Biochemist: What is the target, and where does the binder sit?

Structural biologist: It is CutA, a divalent cation tolerance protein from Polyangium, possibly just one domain of it. A nanobody sits mainly against two helices and an adjoining loop. All structures and outcomes here are computed, and none has been tested at the bench.

Biochemist: The target sequence is: MGHRGHQHEYLLGKQGHGRDPQDREVTEYLLVHVTTRSAEEAEALGTAAVARRLAASAQVEAITTTHYRWKGALHAHPEHRVTLVSRAGLWDEIVAFVRATHSYELPQIVATPIAVGLPEFFAWIDENTGTSGGAP

The starting nanobody, numbered sequentially rather than by an antibody scheme, is: QVQLQESGGGLVQAGGSLRLSCAASGSISSPKGMGWYRQAPGKQREFVAISGKNGDAIAGSVKGRFTISRDNAKNTVYLQMNSLEPEDTAVYYCNVFSIGDDYWGQGTQVTVSA

Predicted starting complex, target first:
């Protein structure tokens, strides 16, 4: 029995397990979504995340209305979202940074794996994330 | 100006323990987080742990072996490293930050022998 196939060859390659070094796995990249109370907070988090190389880019958008239940009551408020274009290997650090700096005690921090993407775009993410951690 | 004083590094045999300390002094205004990163020879610097206002986080690679704690009165963060392995050998850097400020220590060497 040779190599076992993956359900998603282009998504589930093997990094460091005898694979071609140029083969890129889509599951290694994430869009990390963080919801904030204000545009100012979303901008600040995005700016800091890019500066710290936790994300290659940060996209800020307005949420017209978030409808939710909290402590037994229904709520509806405008909010904002920053989306961090990053790598799965930075997830723990991103969460730690966001939780340390976020105004909410329990922020919405979720991620969507990037199922497919341009190889050149993934290379750009790799070049712009991870190497600094903020050190001199 | 902010100064970070790291201590507690050194040589230890595999299975041993070390405790790192980082004391922050100077003009510090309520840092949002204090933590530790490490860099092994030939590798990129990696996140180890952060103690923040809304909780602590530990990197998956050391979860269960390392713990972080913080003494806000002394502006000091600690990293307790148990069950050390040769792969934990690195320079460990203290990081103290807020949204607009980012301060780093000079690093302390931790060497774990087989």
């Amino acid at each position: 029995m040779g190599h076992r196939g993956h359900q998603h060859e282009y998504l589930l390659g093997k990094q460091g397990h005898g694979r071609d070094p140029q083969d890129r796995e889509v599951t290694e990249y994430l869009l990390v979504h963080v919801t904030t109370r204000s545009a100012e907070e979303a901008e600040a988090l995005g700016t800091a995340a890019v500066a710290r190389r936790l994300a290659a880019s940060a996209q800020v958008e307005a949420i017209t209305t978030t409808h939710y239940r909290w402590k037994g009551a229904l709520h509806a408020h405008p909010e904002h979202r920053v989306t961090l274009v990053s790598r799965a290997g930075l997830w723990d650090e991103i969460v730690a940074f966001v939780r340390a700096t976020h105004s909410y005690e329990l922020p919405q921090i979720v991620a969507t794996p990037i199922a497919v993407g341009l190889p050149e775009f993934f290379a750009w993410i790799d070049e712009n994330t991870g190497t600094s951690g903020g050190a001199p | 100006q902010v100064q970070l004083q790291e201590s507690g590094g050194g040589l230890v045999q595999a299975g041993g323990s070390l405790r790192l300390s980082c004391a922050a002094s100077g003009s510090i205004s309520s840092p949002k987080g204090m933590g530790w990163y490490r860099q092994a020879p030939g590798k990129q610097r990696e996140f180890v742990a952060i103690s923040g206002k809304n909780g602590d986080a530990i990197a998956g690679s050391v979860k269960g072996r390392f713990t972080i704690s913080r003494d806000n009165a002394k502006n000091t963060v600690y990293l307790q490293m148990n069950s050390l392995e040769p792969e934990d050998t690195a320079v460990y850097y203290c990081n103290v930050f807020s949204i607009g400020d980012d301060y780093w220590g000079q690093g302390t060497q931790v060497t774990v022998s087989a």

What holds them together?

Structural biologist: The binder's F97 and I99, in CDR3, cover a largely hydrophobic patch formed by target A44, L45, A48, F97, A100 and T101. Binder Y37, N95 and D102 make polar contacts with target R52, while N54 in CDR2 hydrogen-bonds to the target backbone at R99, H102 and Y104.

Biochemist: Take that as the template, our best design so far. What do the binder mutations N54Y and D102E do together?

Structural biologist: They are predicted to be neutral. Tyrosine gives up the asparagine side chain's hydrogen bonds but lies against target Y104 and E105, perhaps an even trade. Glutamate keeps the salt bridge to target R52. The template stays.

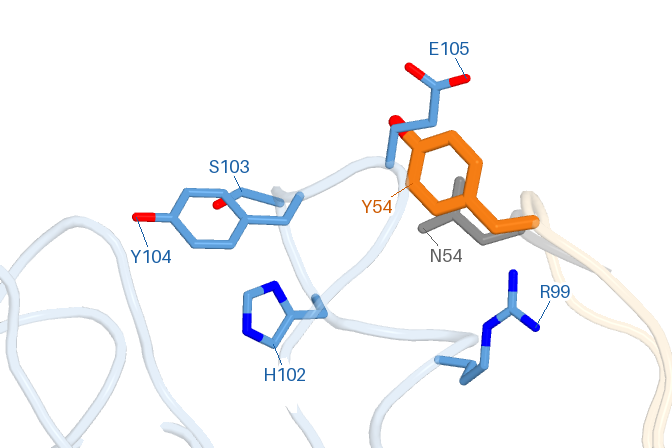
N54Y beside target R99, H102, Y104 and E105, with the old side chain gray, the new one orange and the target's residues blue. Here and below, any dashes link polar atoms that lie close in one sampled model; the text counts only contacts that most of the models share.

Biochemist: And N54E with D102Y?

Structural biologist: Predicted affinity decreases sharply, and the mutant cannot be placed reliably. Glutamate cannot donate hydrogen bonds as asparagine does, and tyrosine cannot form a salt bridge, so either could be responsible.

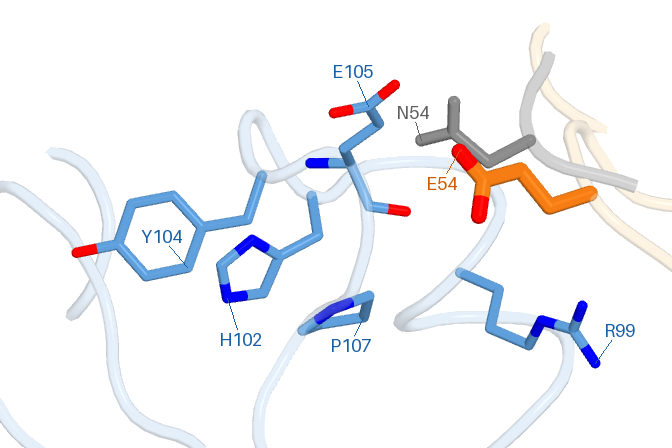
N54E near target R99, H102, Y104 and E105.

Biochemist: What about A57T, in CDR2?

Structural biologist: It is predicted to be beneficial. Alanine touched only target A96; threonine also reaches D92 and hydrogen-bonds to R99. Binder N54 now nestles against that arginine, and the D56 backbone bonds to it too. A small side chain with a hydroxyl seems to suit this partly polar spot. This mutant becomes the template.

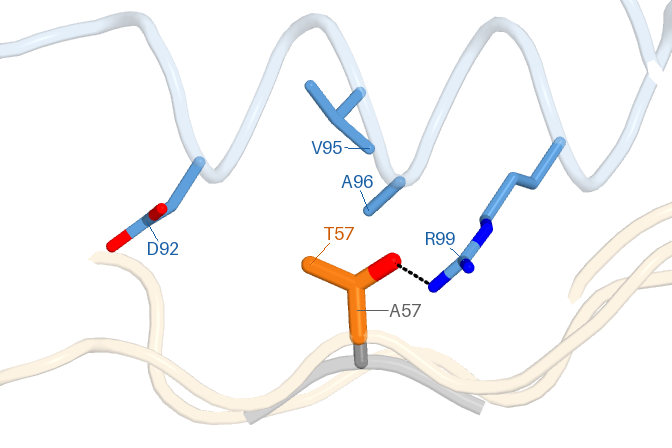
A57T with target D92, V95, A96 and R99.

Biochemist: How does G52L fare, in the same loop?

Structural biologist: It comes out far behind in the prediction, with no dependable binding arrangement. The glycine only grazes target R99 and A100, but probably leaves too little room for leucine.

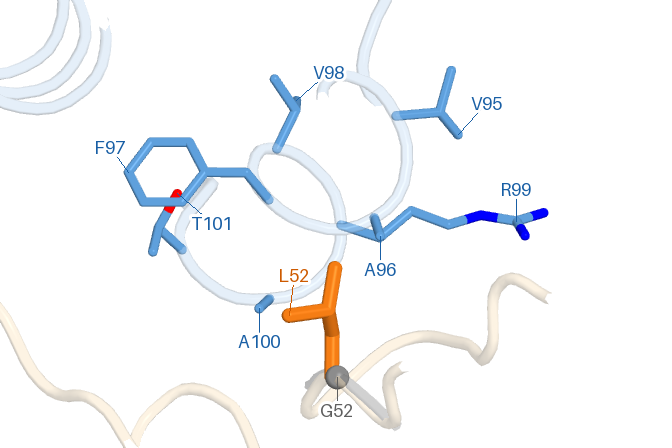
G52L laid onto the template's pose, near target A96, R99 and A100.

Biochemist: And G55K?

Structural biologist: That is expected to hurt. Where glycine skimmed target R99, lysine presses a like charge against it, and binder N54 loses contacts with that arginine. Repulsion or a disturbed loop could explain it.

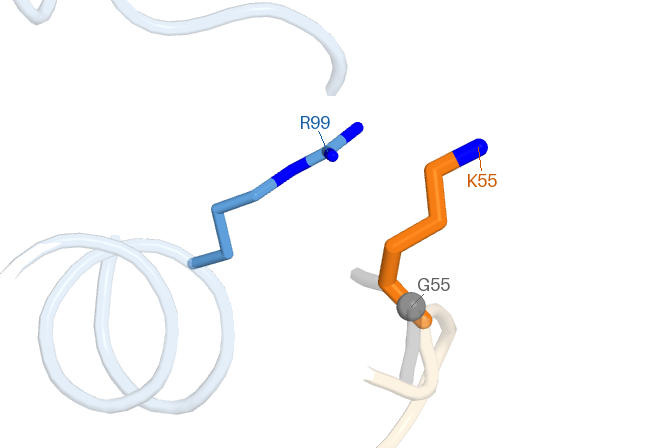
G55K next to target R99.

Biochemist: What about K53A in CDR2 with N95H in CDR3?

Structural biologist: The pair is predicted to be deleterious. The lysine rested on target A100 and the asparagine hydrogen-bonded to target R52; neither replacement keeps a stable contact. I cannot divide the cost between them.

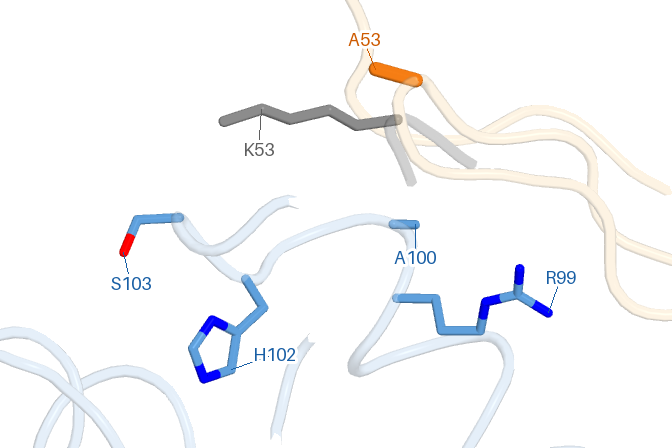
K53A near target R99, A100, H102 and S103.

Biochemist: What happens with the binder's F97W?

Structural biologist: Predicted affinity decreases greatly. Tryptophan keeps the phenylalanine's contacts with target R52, F97 and A100 and adds T101, so the local contacts do not explain it. Binder T57 does lose its hold on target D92 and R99, suggesting that the larger ring shifts the nanobody.

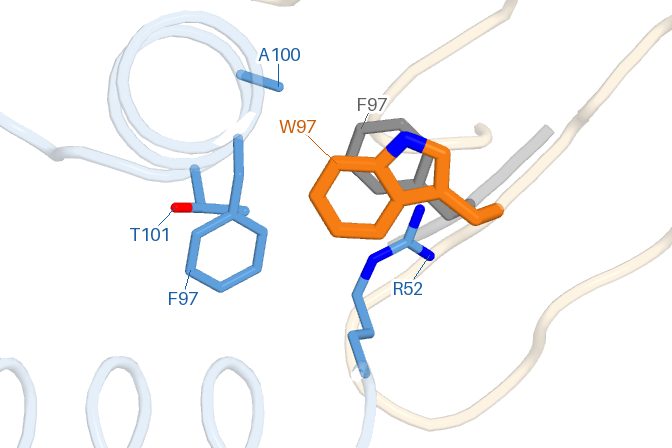
Binder F97W against target R52, F97, A100 and T101.

Biochemist: And D102E alone?

Structural biologist: It comes out level in the prediction. The salt bridge to target R52 survives, though binder G60 loses its backbone hydrogen bond to target D92. Either acid seems to serve, and the template keeps aspartate.

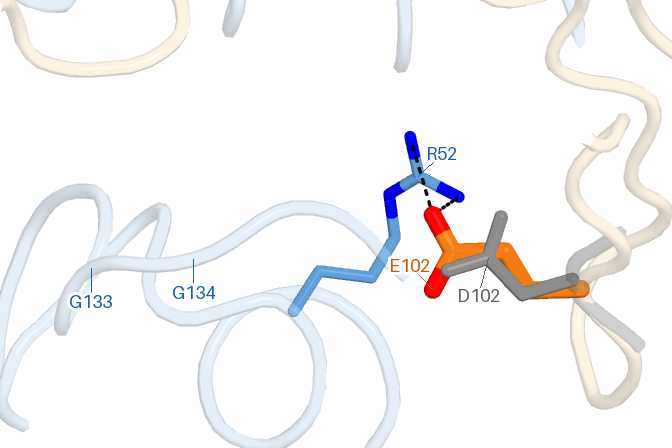
D102E with target R52, G133 and G134.

Biochemist: How about G52R with G55V?

Structural biologist: They are expected to hurt badly, and no convincing complex emerges. Both replace CDR2 glycines lying close to target R99. Crowding is plausible, as with the earlier substitutions there, but neither mutation is isolated.

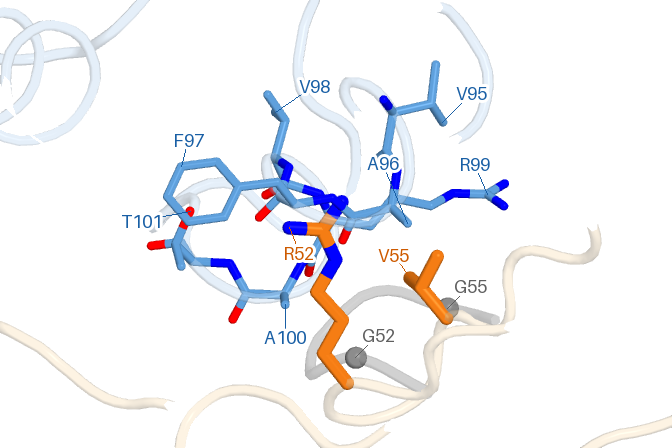
G52R and G55V laid onto the template's pose, near target A96, R99 and A100.

Biochemist: And T57I with F97E?

Structural biologist: This mutant falls far behind in the prediction, its position on the target uncertain. Isoleucine lacks the hydroxyl that can bond to target R99, and glutamate puts a charge where an aromatic ring met the hydrophobic patch. Both may contribute.

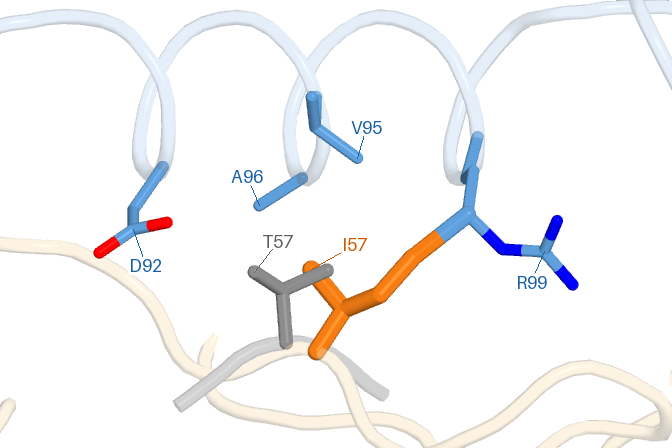
T57I near target D92, V95, A96 and R99.

Biochemist: What do A59Y in CDR2 and I99V in CDR3 do?

Structural biologist: They are predicted to be strongly deleterious. Tyrosine, like alanine, hardly meets target D92. The shorter valine keeps target A44 and T101 but loses L45, A48 and F97, probably underfilling the patch. Binder D56 gains a salt bridge to target R99 while N54 loses contacts there, so either mutation may have shifted the fit.

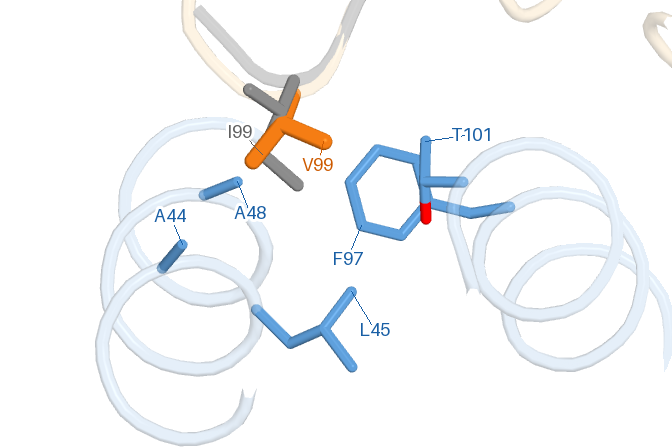
I99V with target A44, L45, A48, F97 and T101.

Biochemist: And G55L?

Structural biologist: Predicted affinity decreases. Leucine leans on target R99, and binder N54 loses the same contacts as with G55K. Since leucine is uncharged, the shared problem is more likely bulk, or loss of a backbone shape that glycine allows.

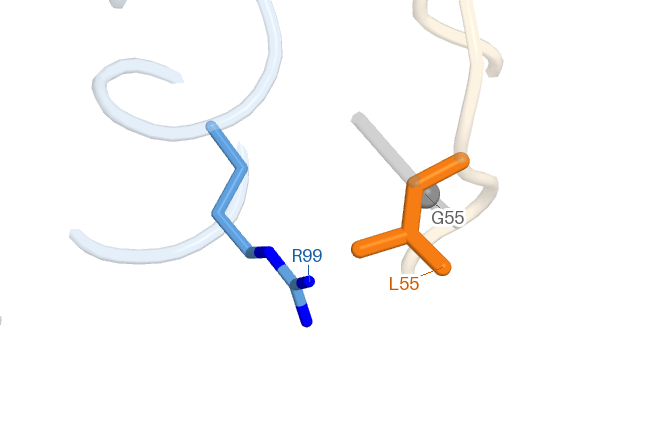
G55L next to target R99.

Biochemist: What about K32D in CDR1 with I99L?

Structural biologist: Together they are expected to help. Aspartate keeps the lysine's contact with target T101 but not A100. Leucine retains target A44, L45, F97 and T101, giving up A48. Binder K53 now reaches target T101, and Y37 regains a hydrogen bond to target R52. The fit may be subtly better, but the contacts do not reveal which mutation matters. Both join A57T in the template.

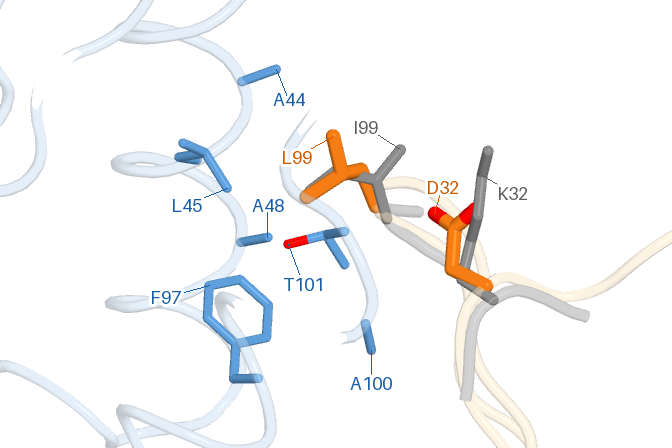
I99L and K32D with target A44, L45, F97, A100 and T101.

Biochemist: How do G55S and D102F fare?

Structural biologist: They come out far behind in the prediction. Serine scarcely touches target R99, yet binder N54 again loses contacts there. Phenylalanine lies against target A51 and R52 but cannot replace the salt bridge. Losing the charge probably matters, although losing glycine may too.

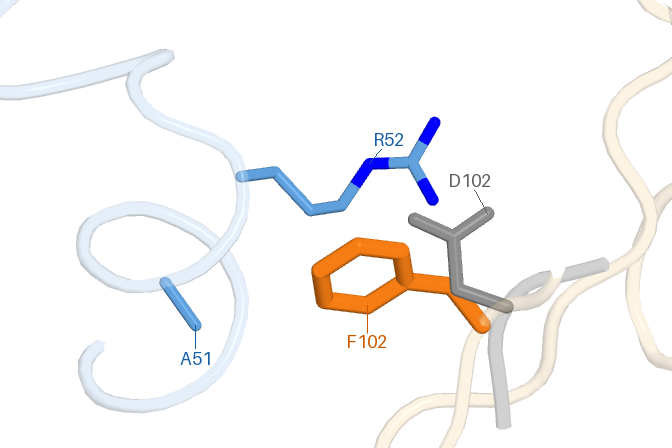
D102F with target A51 and R52.

Biochemist: And N54Y with L99F?

Structural biologist: Predicted affinity decreases steeply. Tyrosine trades the asparagine side chain's hydrogen bonds for one to the target S103 backbone, and rests on target Y104 and E105. Phenylalanine touches the same residues as leucine, but binder K53 comes away from target A100 and T101. Either larger ring could be unseating the loops.

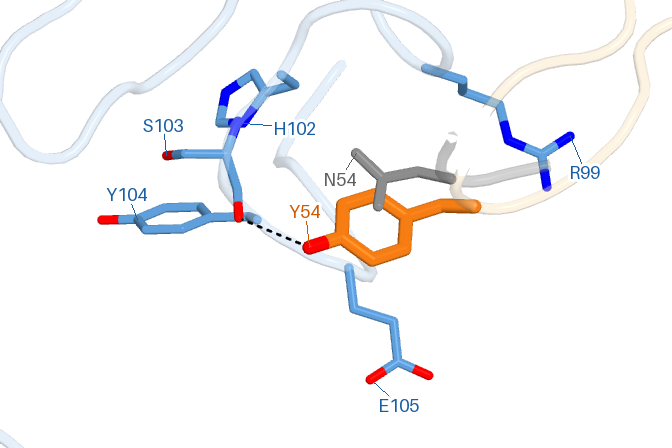
N54Y with target R99, H102, S103, Y104 and E105.

Biochemist: What about N54Y with D102E on this template?

Structural biologist: Here the pair is predicted to be deleterious, though it was neutral at the start. The salt bridge to target R52 persists, but the asparagine side chain's hydrogen bonds go, as do binder K53's contacts. D102E alone was neutral on the previous template, so tyrosine is the likelier cause, perhaps because N54 is now better seated and has more to lose.

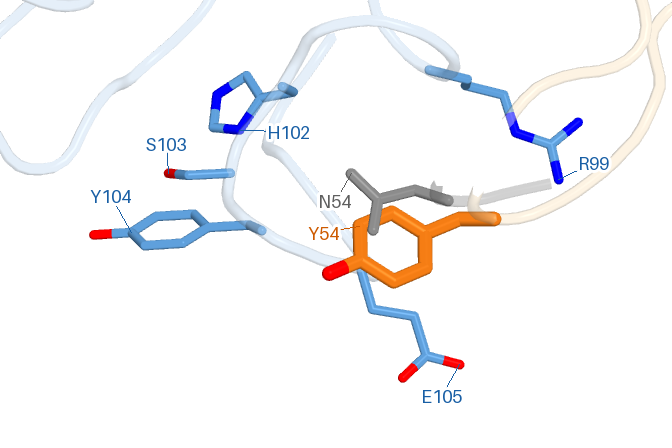
N54Y near target R99, H102, Y104 and E105.

Biochemist: And G33R, in CDR1?

Structural biologist: It is expected to hurt severely, leaving no trustworthy placement. The glycine just brushes target A100. Arginine probably lacks room there, and would bring a positive charge near target R52.

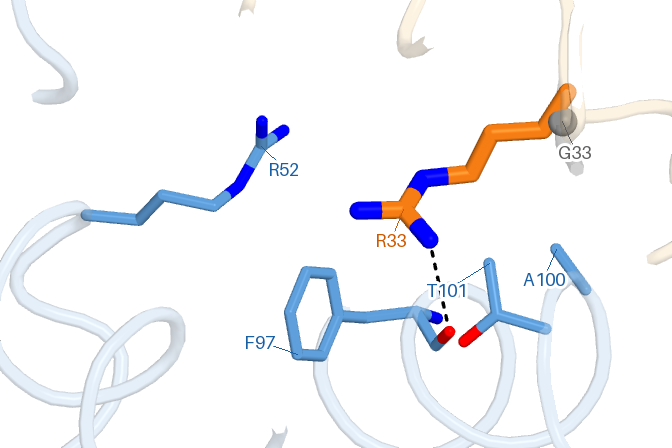
G33R near target R52, F97, A100 and T101.

Biochemist: Which design is best overall?

Structural biologist: The one carrying K32D, A57T and I99L. It comes out far ahead of the start in the prediction, and its interface is modelled with confidence. Its sequence is: QVQLQESGGGLVQAGGSLRLSCAASGSISSPDGMGWYRQAPGKQREFVAISGKNGDTIAGSVKGRFTISRDNAKNTVYLQMNSLEPEDTAVYYCNVFSLGDDYWGQGTQVTVSA

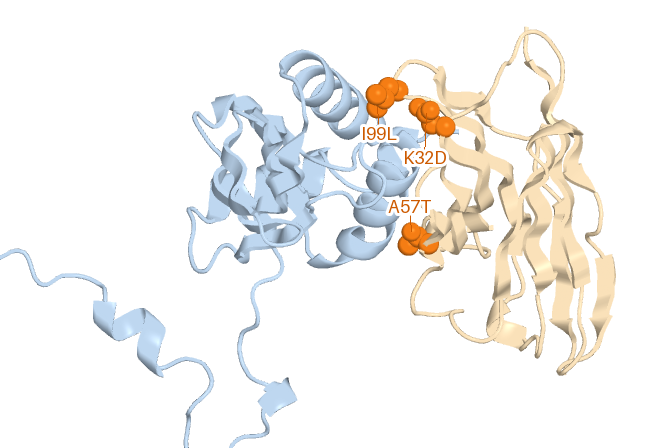
The whole final complex, with the target pale blue, the binder pale orange and the side chains that differ from the start as orange spheres.

Biochemist: So what does this target want from a binder?

Structural biologist: The predictions favor hydrophobic side chains of the right size over the target's A44, L45, F97, A100 and T101: phenylalanine at binder position 97 and leucine at 99, the latter judged only together with D32. Target R52 is best met by an acid at binder 102, supported by Y37 and N95. Around target R99 and the following loop, they favor small hydrogen-bonding side chains, binder N54 and T57, with K53 lying alongside. Binder F47 and I50 cover target A96, but were never varied.

The predictions argue against replacing the binder's glycines at 33, 52 and 55, enlarging its ring at 97, or removing its charge at 102, though that was tried only alongside other mutations. Extra contacts from a bigger side chain seem not to pay when they disturb the hydrogen bonds around target R99.